# Shaping a minibinder against a Pseudomonas DUF3757 protein

The starting design is a helical minibinder of 67 residues that has no reliably predicted position on its target, a DUF3757 domain-containing protein from Pseudomonas. All structures and binding effects described here are computed, and none is measured.

Target sequence: MQNRLATSLAVLTLALAGQAWAETPVLTATCPRAGDINQHPGSEGYTYDAKGPGGSQWTGENPETGIEYKVAFVSASYKASTQAVICDYEGDGDAGIRLTLKAVQDWKPSQDTDWKDGFCKSGETSRCGFSYSALITTQ

Starting design: SREEIEARARELLRDFAQDLQQRLEADGIPVFIPPGDFEASERVAMRRPPYRRLFRQFLFELRRVLQ

The predicted pose of the binder on its target:
């Protein structure tokens, strides 16, 4: 009787300690793949969007007209001043797309990524993954 | 207000200079761009197509702030 209760308390204690470390869930995301970007005609060029985490949306505008939709991912950036993640894509010549995800709270680089000082240069979006706690506009 | 617009514009210029320097460093081209120096930022950015695109995007964003 007593040994079973003591064993149960020890297991419960270890479980509580482990759960305390895991009680702060961390959400993760990457920049969209180039093939998942939608292009739309706009008033002065093109607008772009892609699905973001939790029903959010990556958005962008390119003032250049006639730009072909053939780009590849090249870098991601985090701007603490605006709480935004920025994804850059490049094509031939001056072709390019810039997408933004706004209101990213508690941004951190994911482990085993190419992030350095808020900048991640890579051709693969998986190398520029990040974590965050929520997508919340402060106003 | 005019003060908020000017602060946003200065912030955009500083952010652009940082972006350009980080991108150039990652490309193996270390450079110092004085913060707040529009002409220095432009001169450096116009050297190659990827940097020119960043500059044009920055100008687009700046114009929206100043309107």
């Amino acid at each position: 009787m007593q040994n079973r209760l003591a064993t149960s308390l020890a297991v419960l204690t270890l479980a509580l300690a482990g759960q305390a470390w895991a009680e702060t869930p961390v959400l993760t995301a990457t920049c969209p793949r180039a093939g998942d970007i939608n292009q739309h005609p706009g008033s002065e060029g093109y607008t772009y969007d892609a699905k973001g985490p939790g029903g959010s949306q990556w958005t962008g505008e390119n003032p250049e007209t006639g730009i072909e939709y053939k780009v590849a991912f090249v870098s991601a950036s985090y701007k603490a001043s605006t709480q935004a993640v920025i994804c850059d894509y490049e094509g031939d010549g001056d072709a390019g797309i810039r997408l933004t995800l706004k209101a990213v709270q508690d941004w951190k680089p994911s482990q085993d990524t190419d992030w350095k000082d808020g900048f991640c240069k890579s051709g693969e979006t998986s190398r520029c993954g990040f974590s965050y706690s929520a997508l919340i506009t402060t106003q | 207000s005019r003060e908020e617009i000017e602060a946003r514009a200065r912030e955009l210029l500083r952010d652009f200079a940082q972006d350009l320097q980080q991108r150039l460093e990652a490309d193996g081209i270390p450079v110092f761009i004085p913060p707040g120096d529009f002409e220095a930022s432009e001169r450096v950015a116009m050297r190659r197509p990827p940097y020119r695109r960043l500059f044009r995007q920055f100008l687009f964003e700046l114009r929206r702030v100043l309107q």

Every substitution is in the binder, and each variant is built from, and compared with, the best design so far.

## 1. Position 53

The first variant changes R to W at position 53 in helix 3, where the uncertain starting pose leaves the arginine without assignable contacts. Computed binding goes up, and W53 is retained. The tryptophan lies against target D88, A95, G96, I97 and R98 and hydrogen-bonds to the G96 backbone. Its broad ring probably suits the strand surface left accessible by the small alanine and glycine.

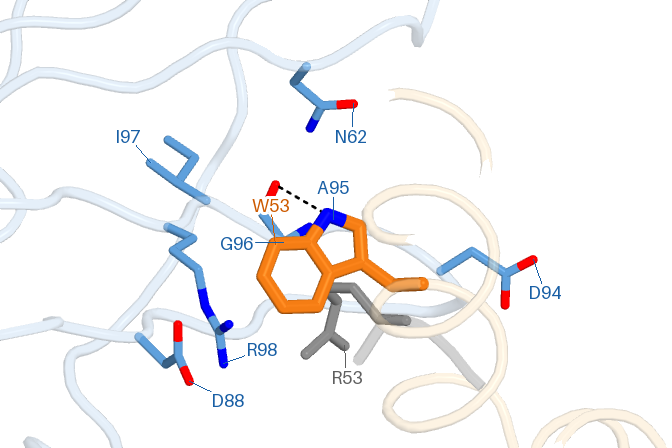
R to W at binder position 53 near target D88 and D94 to R98, with the old side chain gray, the new one orange and target residues blue. These views use one predicted model apiece and draw its polar contacts as dashes; the description keeps to bonds found in a majority of the models.

## 2. Positions 22, 23 and 64

This variant combines Q to R at position 22, R to A at position 23 and R to K at position 64. In helix 1, Q22 and R23 rest on target F119, and R23 forms a salt bridge with target D88. In helix 3, R64 pairs with target E61.

Computed binding goes down, and the variant is dropped. The F119 contacts and the E61 bridge survive, but alanine cannot pair with D88. That loss is a plausible cause, although binder R22 also approaches the like charge of target K79.

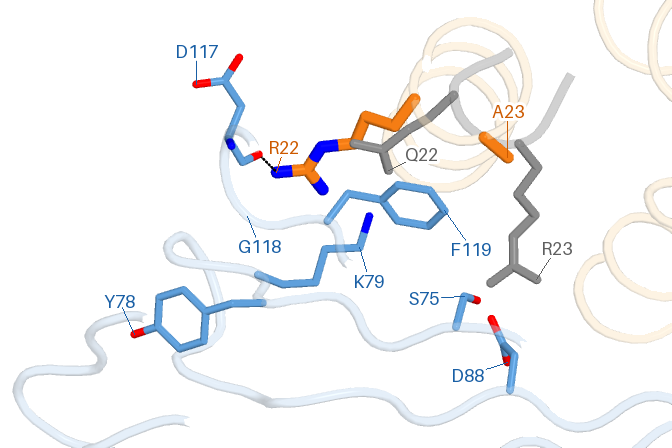
Q to R at binder position 22 and R to A at position 23, with target K79, D88 and F119.

## 3. Positions 22 and 32

Q to R at position 22 returns, now with F to P at position 32. Q22 touches target F119, while the loop residue F32 has no stable partner. The pair raises computed binding and is carried forward. R22 keeps its packing and hydrogen-bonds to the backbone of target D117 and G118, while binder W53 trades its bond to target G96 for one to E90. The new bonds may help, or proline may stiffen the loop; their effects cannot be separated.

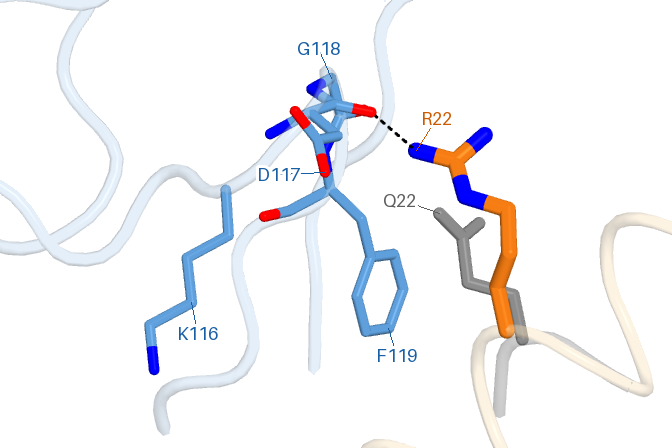
Q to R at binder position 22, beside target D117, G118 and F119.

## 4. Positions 49 and 52

The substitutions are P to T at position 49 and R to K at position 52. The loop proline grazes target G93 and D94, and R52 in helix 3 lies against D94 in a salt bridge. Computed binding falls sharply, so neither is kept. T49 settles on target G93, but K52 hardly reaches D94. Weaker contact there, a loop loosened by losing proline, or both may be responsible.

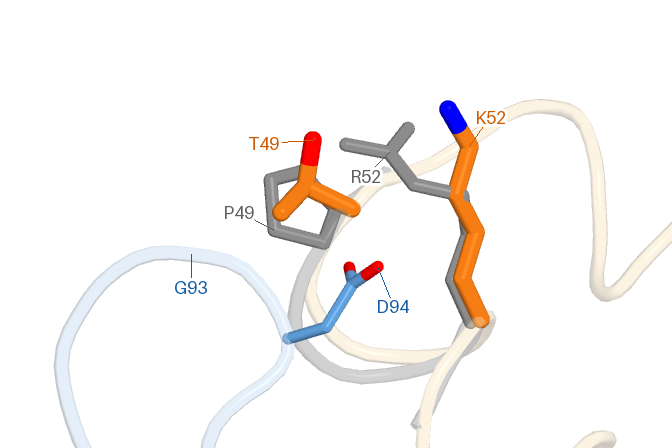
P to T at binder position 49 and R to K at position 52, with target G93 and D94.

## 5. Positions 50, 60 and 64

Here P to N at position 50 accompanies F to M at position 60 and R to S at position 64. P50 brushes target E90, F60 in helix 3 covers target E44, E61, N62 and P63, and R64 pairs with target E61.

The result is a drop in computed binding, and the variant is set aside. N50 makes only glancing contacts, M60 retains just target E61, and S64 loses the salt bridge. Helix 3 appears to give up both aromatic coverage and charge pairing.

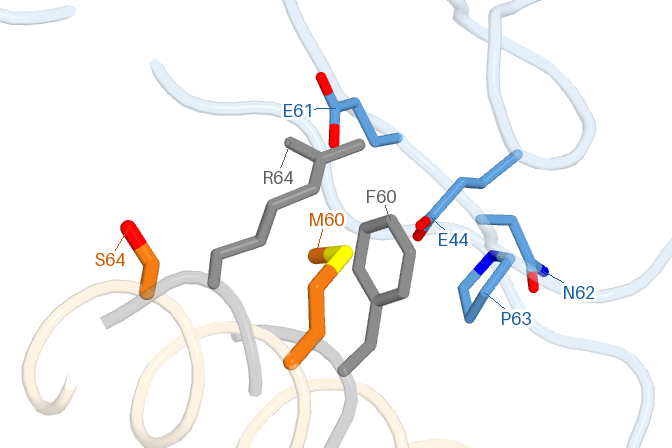
F to M at binder position 60 and R to S at position 64, with target E44, E61, N62 and P63.

## 6. Positions 53 and 60

W to K at position 53 is paired with F to N at position 60. W53 contacts target D88, E90 and the stretch from D94 to R98, while F60 covers the patch around target P63. Computed binding goes down steeply, and both aromatics stay. The variant can no longer be placed with confidence, which suggests that polar side chains cannot replace the ring packing, even with acidic partners available to lysine.

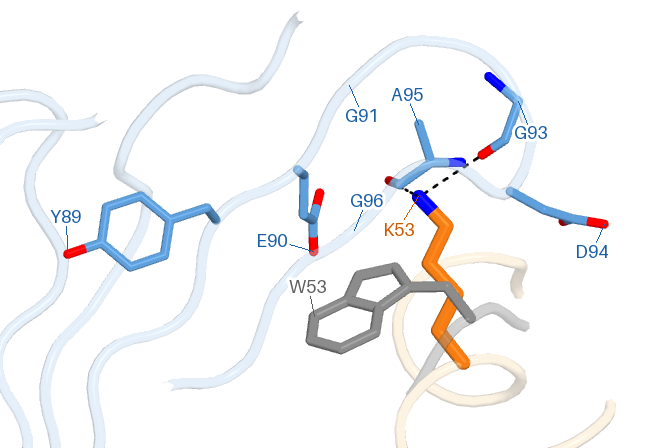
W to K at binder position 53, near target E90, D94, A95 and G96.

## 7. Positions 14, 61 and 64

The next variant carries R to A at position 14, E to D at position 61 and R to K at position 64. Of the old binder residues, only R64 steadily engages the target, through its bridge to target E61. Computed binding rises, and all three substitutions are adopted.

K64 preserves the bridge, binder D61 skims the same glutamate, and A14 has no partner. Elsewhere, binder R23 gains a hydrogen bond to target S75, but the bridges from binder D19 to target K79 and binder R52 to target D94 disappear. These contacts do not readily explain the gain.

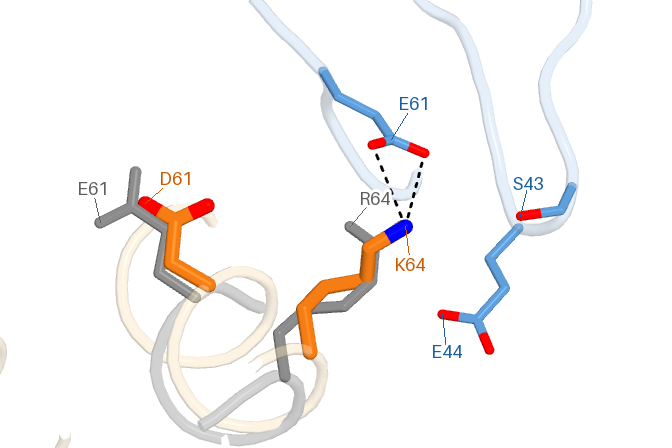
R to K at binder position 64 and E to D at position 61, with target S43, E44 and E61.

## 8. Positions 49 and 57

P to V at position 49 comes with Q to E at position 57. P49 lightly touches target G93 and D94, and Q57 in helix 3 hydrogen-bonds to the backbone of target E61. A large fall in computed binding follows, and the pair is discarded.

V49 packs more fully, but E57 lacks the backbone bond and binder F60 loses target N62. Glutamate cannot donate a hydrogen bond as glutamine does, and it brings negative charge to an acidic region. Removing the proline may also contribute.

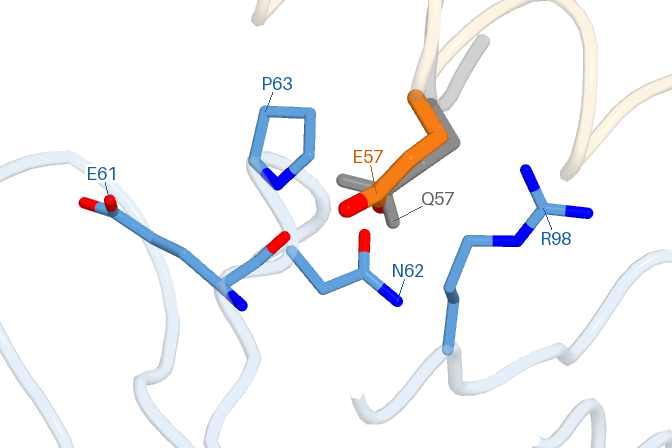
Q to E at binder position 57, with target E61, N62, P63 and R98.

## 9. Positions 22, 60 and 61

This variant makes R to D at position 22, F to R at position 60 and D to R at position 61. R22 contacts target G118 and F119, F60 covers its patch around target P63, and D61 grazes target E61. Computed binding drops heavily, leaving the best design so far unchanged. No dependable pose remains. Loss of the F60 ring is a reasonable suspect given variants 5 and 6, though the charge reversals could also matter.

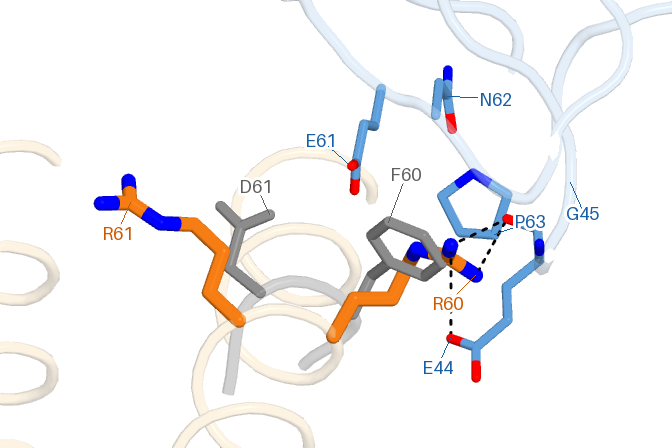
F to R at binder position 60 and D to R at position 61, near target E44, E61, N62 and P63.

## 10. Positions 27 and 33

D to N at position 27 is combined with I to V at position 33. D27 in helix 1 forms a salt bridge with target K121, while the loop residue I33 has no lasting contact. Computed binding is essentially unchanged, and the variant is not kept. N27 hydrogen-bonds to K121, so a neutral amide seems an adequate replacement for the acid. V33 remains unengaged.

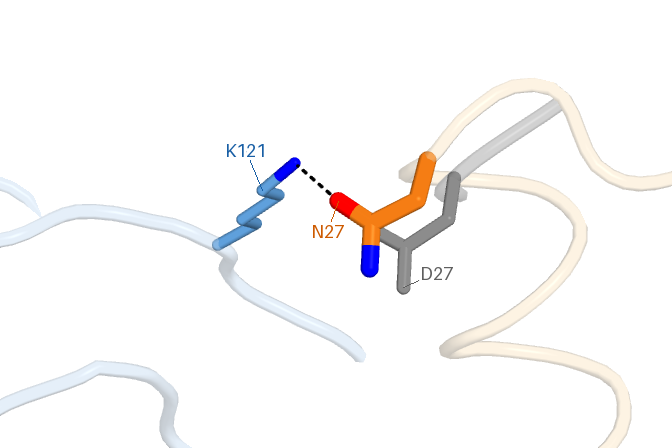
D to N at binder position 27, beside target K121.

## 11. Positions 27, 42 and 48

D to N at position 27 now joins E to R at position 42 and R to Y at position 48. D27 pairs with target K121; neither E42 in helix 2 nor R48 in a loop steadily touches the target. Computed binding goes up, making this the best design so far.

N27 again bonds to K121, while R42 and Y48 find no steady partner. Among other shifts, binder D15 gains a bridge to target K79. Since N27 brings no evident gain in variant 10, the other substitutions may act indirectly, through the binder's shape or charge distribution.

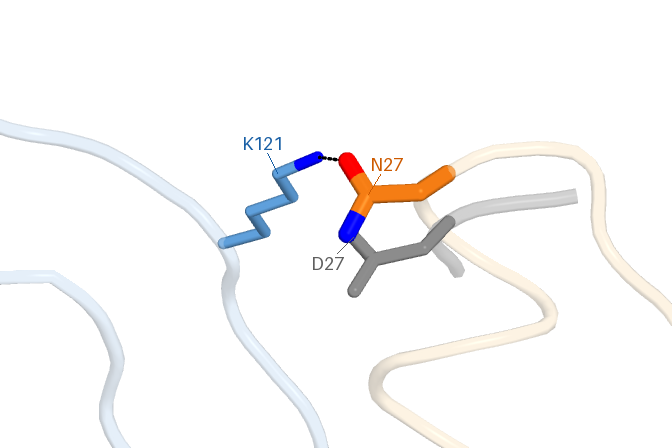
D to N at binder position 27, shown with target K121.

## 12. Positions 23 and 25

The substitutions are R to K at position 23 and E to D at position 25. R23 bonds to target S75 and D88 but lies near the positive target R98, while E25 has no stable contact. Together they increase computed binding, and both are retained.

K23 keeps those bonds, adds a salt bridge to target E90 and no longer crowds R98. Binder Q18 also gains a hydrogen bond to target K79. Better charge matching by lysine is a likely explanation, although an indirect effect of the unengaged D25 cannot be excluded.

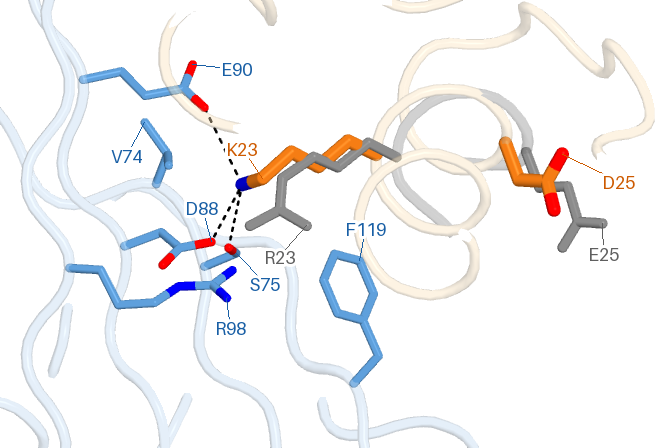
R to K at binder position 23 and E to D at position 25, with target S75, D88, E90 and R98.

## 13. Positions 51, 54 and 60

Y to F at position 51, L to Y at position 54 and F to E at position 60 are made together. Y51 brushes target E90, L54 brushes target D88 and R98, and F60 lies on target E44 and E61 to P63. Computed binding goes down by a wide margin, and none is kept. The pose becomes uncertain. Glutamate at position 60 probably replaces packing with repulsion from the target's acids, and the bulkier Y54 may fit poorly.

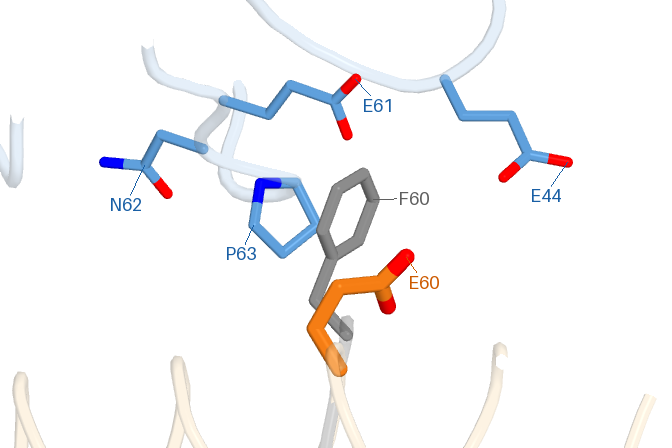
F to E at binder position 60, with target E44, E61, N62 and P63.

## 14. Positions 23 and 63

This variant introduces K to Y at position 23 and R to K at position 63. K23 engages target S75, D88 and E90, whereas R63 has no steady partner. Computed binding stays about level, so the existing residues remain.

Y23 hydrogen-bonds to target S75 and D88 and also packs against V74 and K121, while K63 pairs with target E44. However, the salt bridges at position 23 go, as do the bonds from binder A26 and N27 to target K121. Gains and losses plausibly cancel.

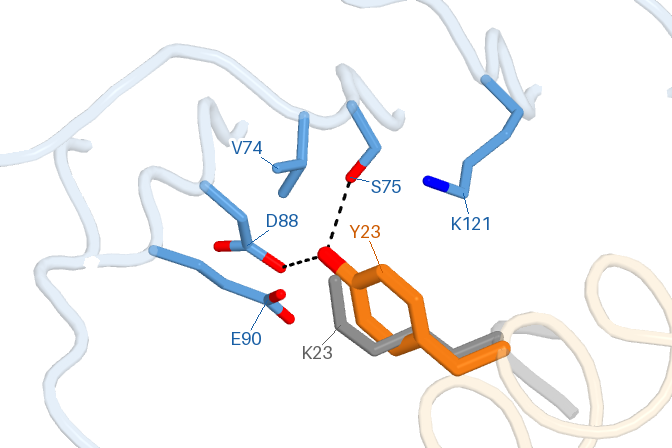
K to Y at binder position 23, among target V74, S75, D88, E90 and K121.

## 15. Positions 22, 50 and 51

R to N at position 22 is tested with P to H at position 50 and Y to K at position 51. R22 contacts target F119 and the D117 backbone, P50 skims target G93 and D94, and Y51 skims target E90. Computed binding declines, and the variant is dropped.

N22 keeps only the F119 contact, yet H50 bonds to the backbone of target G91 and G93, and K51 bridges to target E90. The added contacts do not account for a decline; a more flexible loop without P50 is one possibility.

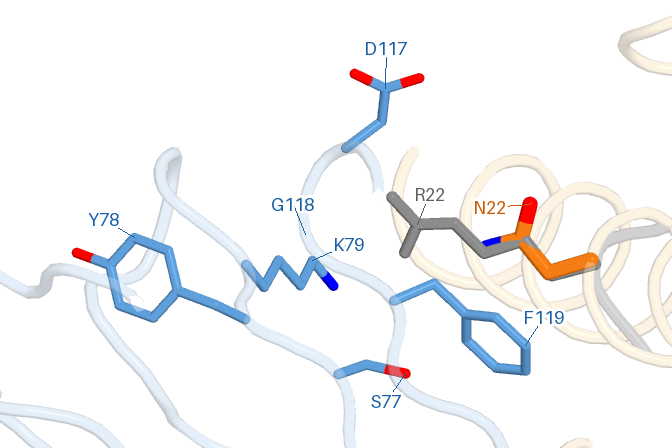
R to N at binder position 22, near target K79, D117 and F119.

## 16. Position 22

R to D at position 22 is made alone. The arginine rests on target F119, bonds to the target D117 backbone and sits near the like charge of target K79. There is no appreciable change in computed binding, and R22 stays. D22 loses the backbone bond but still lies against F119. That bond therefore seems dispensable here, or its loss is offset by relief of the repulsion.

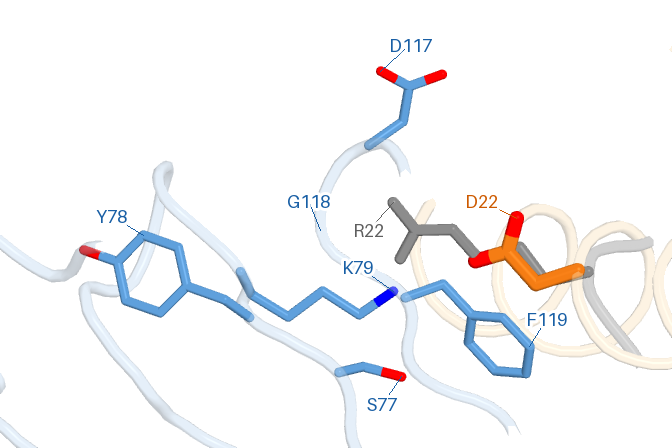
R to D at binder position 22, with target K79, D117 and F119.

## 17. Positions 56 and 60

R to N at position 56 accompanies F to H at position 60. R56 in helix 3 forms salt bridges with target E64 and D94 and bonds to the D94 backbone, while F60 covers target E44 and E61 to P63. Computed binding goes down, and neither is adopted. N56 manages only a hydrogen bond to target E64, and H60 bonds to target E61 and touches P63. These bonds probably fail to repay the lost charge pairing and broader packing.

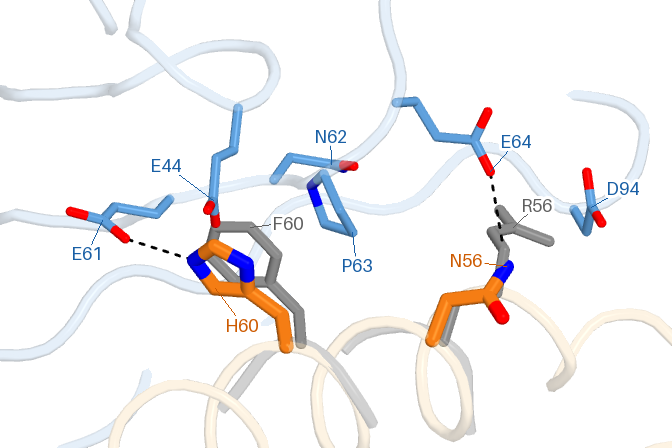
F to H at binder position 60 and R to N at position 56, with target E44, E61, P63, E64 and D94.

## The resulting design and what the predictions favor

The best design overall is variant 12, which accumulates the substitutions of variants 1, 3, 7, 11 and 12. Its computed binding is far above that of the start, and its interface is confidently predicted.

Final design: SREEIEARARELLADFAQDLQRKLDANGIPVPIPPGDFEASRRVAMRYPPYRWLFRQFLFDLRKVLQ

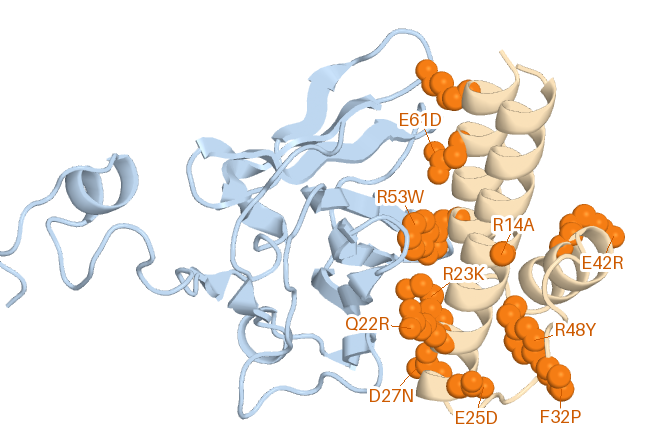
The final complex, with the target pale blue, the binder pale orange and side chains that differ from the start as orange spheres.

The predictions favor aromatic anchors on binder helix 3: tryptophan at position 53 over the target strand around G96, and phenylalanine at position 60 against target E44 and E61 to P63. W53 is the only gain isolated by a single substitution. Every variant replacing F60 lowers computed binding, though always alongside other changes. Around these rings, the acidic surface appears to suit R52 at target D94, R56 between target E64 and D94, and a basic residue at position 64 beside target E61, with Q57 bonding to the backbone there.

On helix 1, the predictions favor a side chain at position 23 that bonds to target S75 and D88, as lysine and tyrosine both do. Position 22 tolerates either charge while packing against target F119, and position 27 accepts an acid or an amide facing target K121. Binder Q18 and D19 add polar contacts with target K79.

The changes to avoid, with the caution that they occur in combinations, are polar replacements for the aromatic anchors, acids at positions 57 and 60, short side chains at positions 23, 56 and 64, and removal of the loop prolines at positions 49 and 50.